How do you bind a patch where greasy side chains sit right beside polar and charged ones? That is the problem posed by this site on the ferredoxin subunit of methanesulfonate monooxygenase from Pseudomonadota. Its strands and loops mix leucine, valine and methionine with aspartate, glutamine and histidine, and burying a polar group without a partner has a cost.

Target sequence: MNADDPTWSKLCSLAELKEDALHPMEIDGIPVLVVNGRDKRLVIPRSCPHMANSLAEGAFDGHVLTCTKHLWQWSIDEGGEPVGMAEAPLLCYETLESNGELFCRAATELKYEHEDDDA

Starting nanobody (VHH): QVQLVESGGGLVQPGGRLRLSCAASGFTGPNILIQWYRQSPGTERELVAAILLAAGLTDYGDSVKGRFTISRDNAKTTVYLEMNSLKPEDTATYYCSAQDGTKSYWGRGTQVTVSS

All structures and outcomes here are computed predictions, and real binding may differ. Numbering is sequential along each chain, with no antibody scheme. Every mutation is in the binder, and each variant is built on and compared with the best so far, the working design.

The first variant combines N31->Y and L33->V in CDR1 with L57->V in CDR2. N31 rests against target D61, L33 against target L71 and Q73, and L57 against target T68. With these mutations, the binder is predicted to grip far better, and this becomes the working design. Y31 spreads over target A59, F60 and D61 and makes a backbone hydrogen bond to target Q73. V33 keeps its partners, while binder V57 and L52 shift onto target L71. Broader coverage and a closer fit plausibly both help, but no single mutation can take the credit.

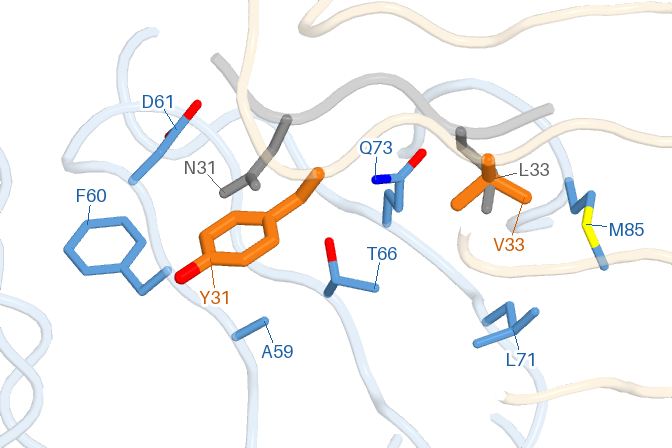
N31->Y and L33->V, with old side chains in gray, new ones in orange, and target residues including A59, F60, D61, L71 and Q73 in blue. Only one of the repeated predictions is pictured each time, with dashes for its possible hydrogen bonds; the text counts only contacts that most of the models share.

In T58->I with Q99->T, T58 only grazes target K69 and L71, while Q99 in CDR3 lies on target V83 and G84 and hydrogen bonds to the latter's backbone. Predicted affinity is compromised. I58 grazes just K69, and T99 touches G84 without the hydrogen bond, probably because threonine lacks the reach.

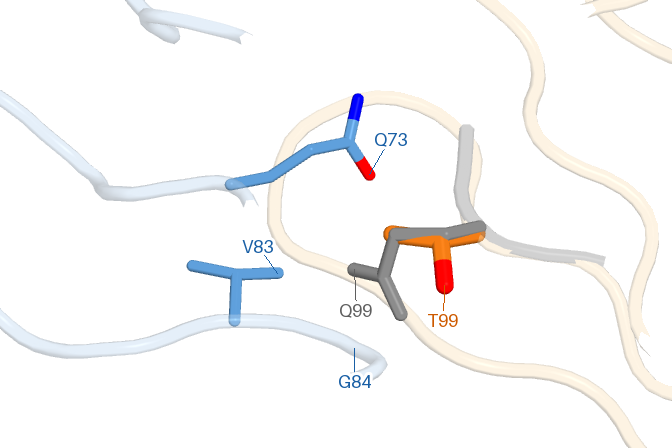
Q99->T beside target Q73, V83 and G84.

Y31->M and L52->W replace the ring covering target A59 to D61 and a leucine touching target L71. They leave the modelled hold far looser. The binder has no reliable placement, so there are no contacts to interpret. Losing the ring or forcing in a bulky indole could each be responsible.

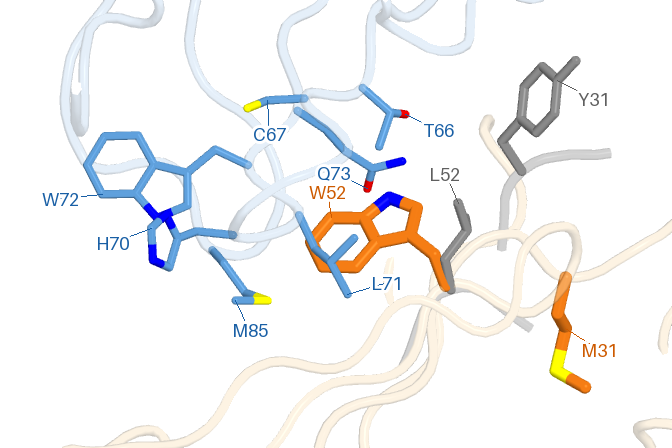
Y31->M and L52->W overlaid on the working design's pose, near target T66, L71, W72 and Q73.

Y31->N returns that same ring to asparagine, and T102->V alters a contact with target V83. The pair is expected to leave complex formation about unaffected and is not kept. N31 retains the backbone bond to target Q73 but loses the packing, and V102 still meets V83. Either the ring matters less than it appears to, or the valine offsets its loss.

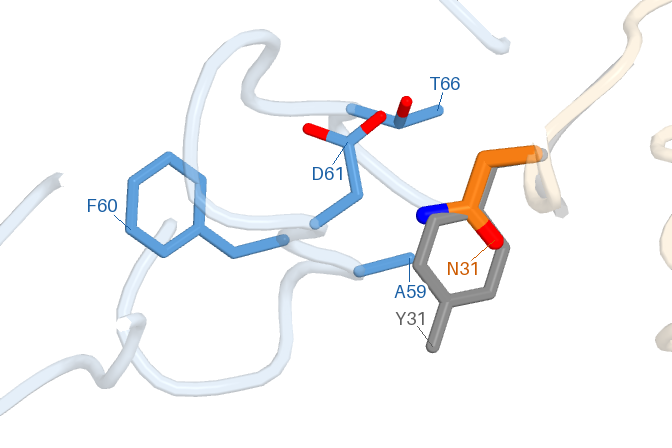
Y31->N beside target A59, F60 and D61.

Now take V33->T with S104->T. V33 sits on target L71 and Q73, and S104 brushes target G84. The predicted direction for binding is downward. T33 trades its packing for a hydrogen bond to Q73, and T104 has no lasting contact. The new bond may not repay the lost nonpolar contact, though the cost could also lie at binder position 104.

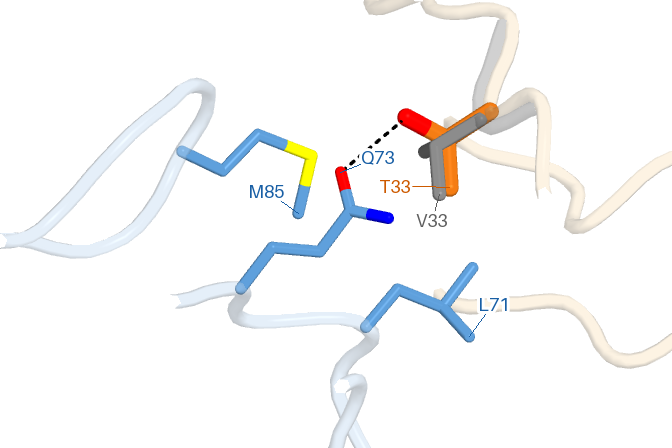
V33->T beside target L71, Q73 and M85.

P30->L, V33->S and D59->E change the binder's contacts with target D61, the target L71/Q73 pair and target H70, respectively. Introduced together, they greatly impair predicted binding. L30 and E59 keep the old partners and binder L52 regains target T66, but S33 only skims target Q73 and M85. Lost packing at the small, polar serine is my main suspect, although it is not isolated.

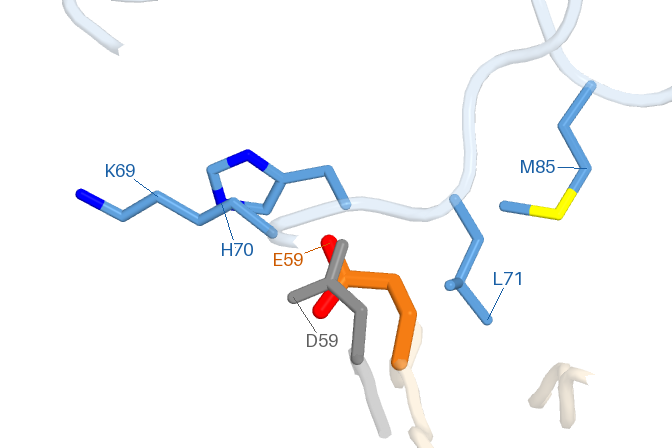
D59->E beside target K69, H70, L71 and M85.

Y31->F removes the hydroxyl from the ring over target A59 to D61, and V57->I enlarges a side chain on target L71. With both, the computed grip is about the same, and the working design stands. F31 reproduces the tyrosine's contacts, suggesting that the hydroxyl is dispensable. I57 adds target T68 without evident benefit.

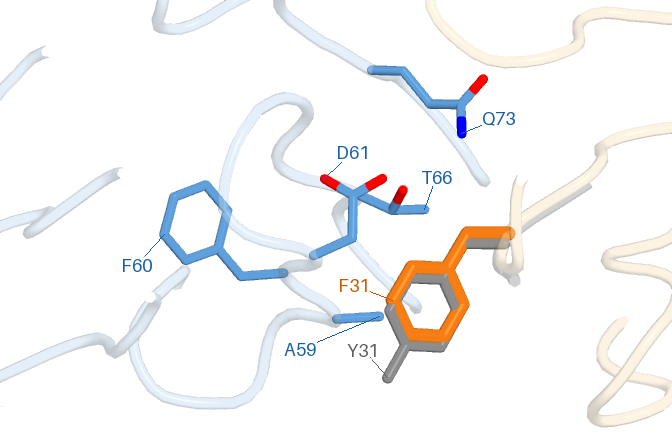
Y31->F beside target A59, F60, D61 and Q73.

Next come L52->Y, Q99->E and T102->R. L52 touches target L71, Q99 engages target V83 and G84, and T102 also touches V83. Expected affinity is severely compromised. Y52 moves to target A59 and T66 and hydrogen bonds to target D61, while binder Y31 leaves target A59 and F60 for V64. E99 gives up the G84 bond and lies on target M85, and R102 hardly reaches V83. The new tyrosine may displace Y31 just as the charged residues loosen CDR3.

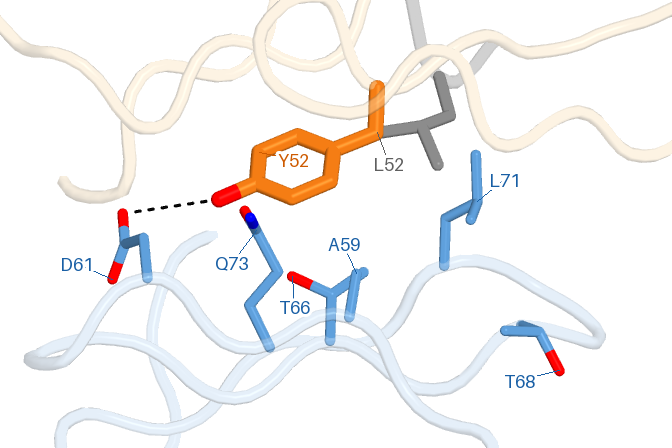
L52->Y among target A59, D61, T66 and L71.

L52->F and D59->V alter the residues lying on target L71 and H70, respectively. The predicted hold is far looser, with no dependable docking arrangement. Every aromatic tried at binder position 52 accompanies a large loss, which suggests limited room, though removing the aspartate beside the histidine may also matter.

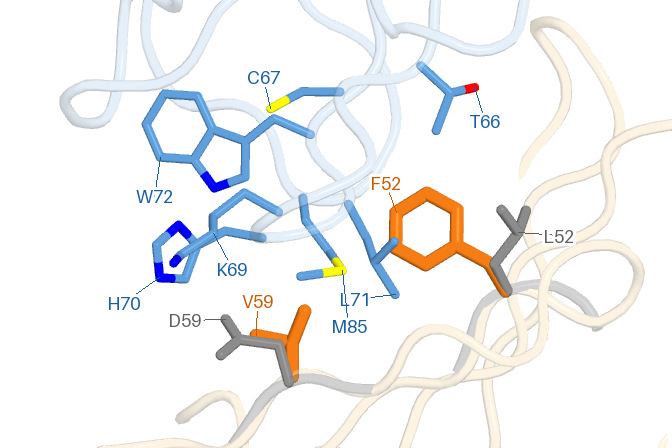
L52->F and D59->V overlaid on the working design's pose, near target T66, H70 and L71.

Y31->I puts a branched chain in place of the ring on target A59 to D61, and T58->E adds charge where threonine grazes target K69 and L71. The model suggests that this strongly disfavors complex formation. It finds no convincing placement, so I can only speculate that isoleucine fits the loop poorly or that the glutamate is unwelcome.

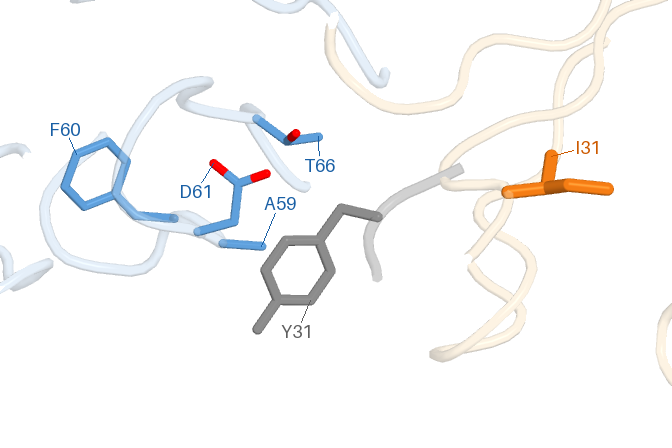
Y31->I overlaid on the working design's pose, near target A59, F60 and D61.

In I32->V with T102->V, I32 has no persistent target contact and T102 rests on target V83. These mutations improve predicted binding, and both join the working design. V32 still makes no steady contact, and V102 lightly touches target V64, S75 and V83, so the contacts don't explain the gain. A subtle change in loop shape, or one less hydroxyl near the target's valines, might contribute.

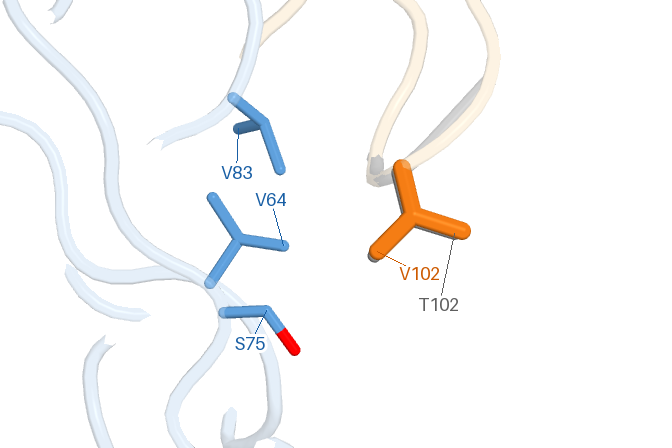
T102->V beside target V64, S75 and V83.

Y31->F now comes with V57->T, changing the ring on target A59 to D61 and the valine on target L71. This binder is predicted to grip about as well as the working design and is not adopted. Both residues keep their contacts. Threonine is shaped much like valine, which may be enough at this position.

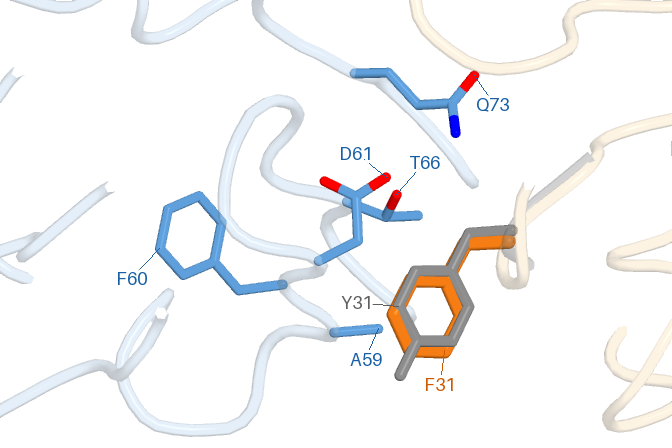
Y31->F near target A59, F60, D61, T66 and Q73.

P30->E replaces the proline against target D61, and A50->F the alanine against target M85. Computed affinity is heavily compromised, and the binder's position becomes uncertain. Repulsion between carboxylates and a ring crowding the methionine are both reasonable guesses.

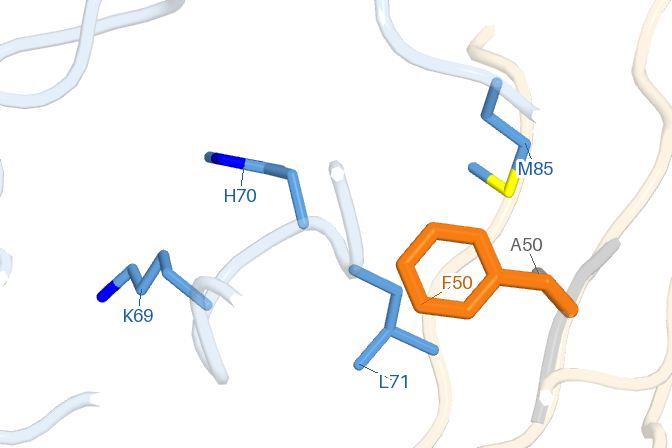
A50->F overlaid on the working design's pose, near target H70, L71 and M85.

V33->T returns, paired with I51->L. V33 sits on target L71 and Q73, while I51 just brushes L71. The modelled hold stays roughly as it was, so neither is kept. T33 again swaps packing for a hydrogen bond to Q73, and L51 remains marginal. Threonine can evidently be tolerated, so its earlier loss may reflect S104->T or the different surrounding sequence.

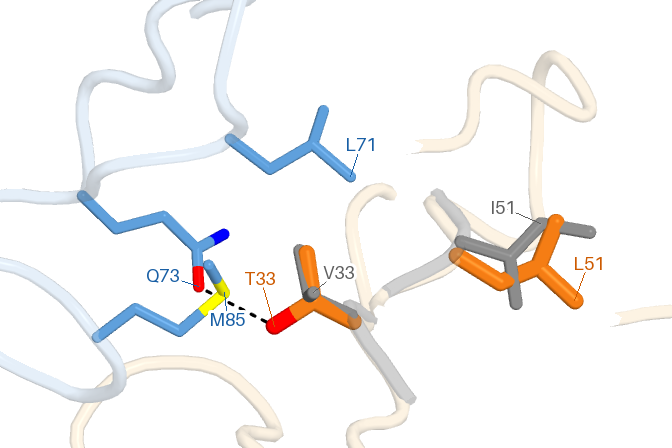
V33->T and I51->L near target L71, Q73 and M85.

Y31->L and I51->V change the ring covering target A59 to D61 and that light contact with target L71. They are expected to strongly disfavor complex formation, and no trustworthy pose emerges. Methionine, isoleucine and leucine at binder position 31 now share this result, each with a second mutation, whereas tyrosine, phenylalanine and asparagine are accommodated. Perhaps the site prefers a flat group, whether ring or amide.

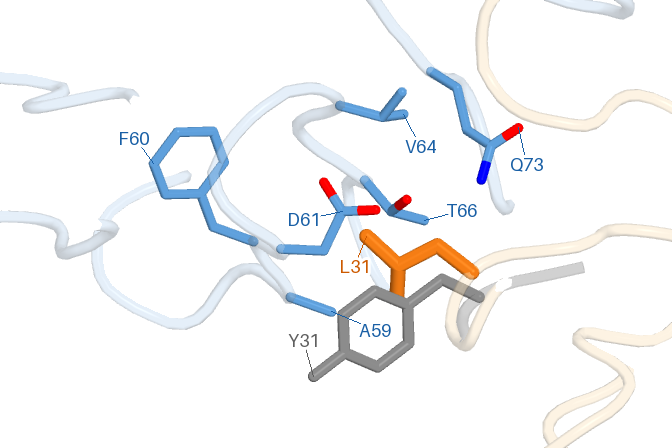
Y31->L near target A59, F60, D61 and V64.

In V57->H with G101->L, V57 lies on target L71 and G101 skims target V64 and V83. Predicted binding heads sharply downward. H57 moves to target T68 and L101 presses on target S75 and V83, while binder Q99 loses both its V83 contact and its bond to target G84. The leucine may lever CDR3 out of place, though the histidine could shift the binder too.

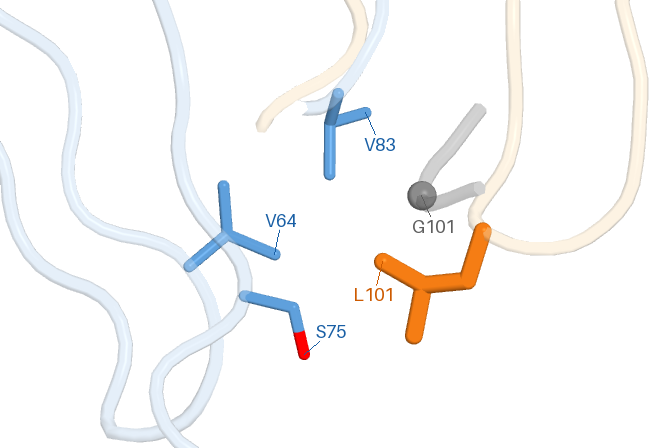
G101->L beside target V64, S75 and V83, with the working design overlaid on the variant's pose.

P30->I changes the contact with target D61, and Q99->N shortens the amide that reaches target V83 and G84. Together they impair modelled binding. I30 stays on D61 and adds a backbone hydrogen bond to it. N99 keeps V83 but bonds to target Q73 instead of G84. As with threonine and glutamate here, losing the G84 bond is a plausible cause.

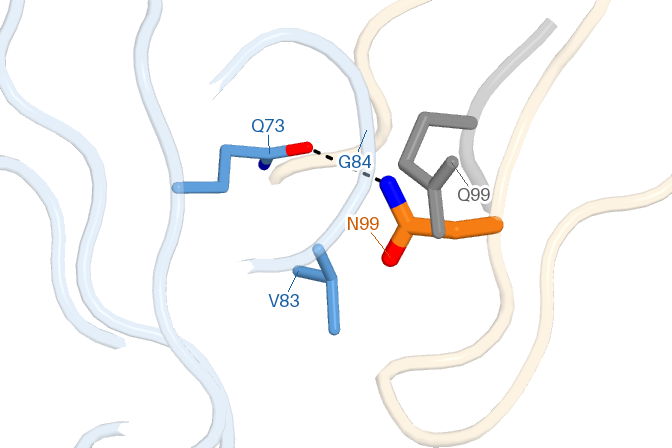
Q99->N beside target Q73, V83 and G84.

P30->K replaces the same proline on target D61, and A55->L enlarges a CDR2 residue with no stable target contact. They leave the predicted hold tighter, and both are carried forward. K30 lies against D61, and L55 just reaches target A59. Lysine may benefit from the nearby negative charge, although no salt bridge is modelled and the leucine's share is unknown.

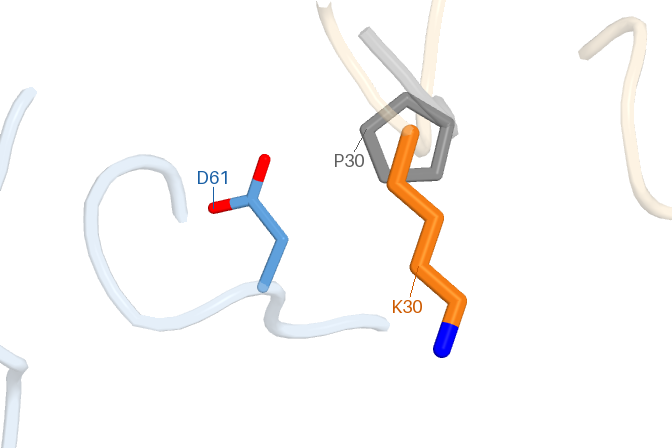
P30->K beside target D61.

That variant is the best overall, predicted to bind far better than the start and with a confidently modelled interface. It carries P30->K, N31->Y, I32->V, L33->V, A55->L, L57->V and T102->V.

Final sequence: QVQLVESGGGLVQPGGRLRLSCAASGFTGKYVVIQWYRQSPGTERELVAAILLALGVTDYGDSVKGRFTISRDNAKTTVYLEMNSLKPEDTATYYCSAQDGVKSYWGRGTQVTVSS

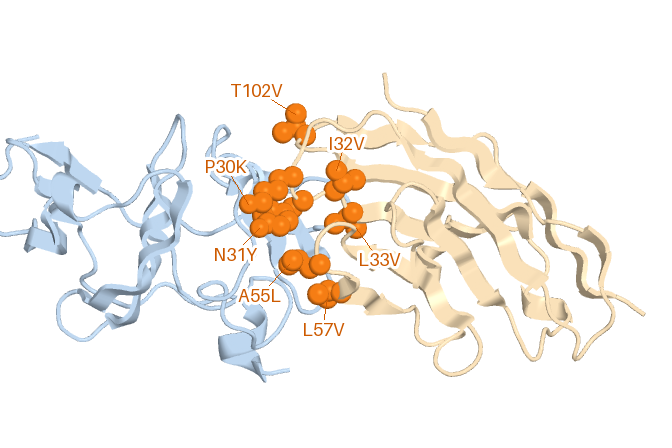
The whole final complex, with the target in pale blue, the binder in pale orange and side chains that differ from the start as orange spheres.

So what does this target want? The predictions favor tyrosine or phenylalanine at binder position 31 to cover target A59 to D61, and modest side chains around target L71: binder V33, L52 and V57, with isoleucine or threonine also tolerated at 57. They favor keeping binder Q99 for its reach to the target G84 backbone, with binder V102 beside target V83 and binder K30 beside target D61. Binder Q35, L47 and A50 surround target M85, and binder D59 meets target H70, although the first two are never varied.

The predictions argue against aromatics at binder positions 50 and 52, aliphatic chains at 31, serine at 33, glutamate at 30, shorter or charged replacements at 99, and histidine at 57 combined with bulk at 101. Each of those warnings comes from mutations made together, so treat it as a pattern to test one position at a time.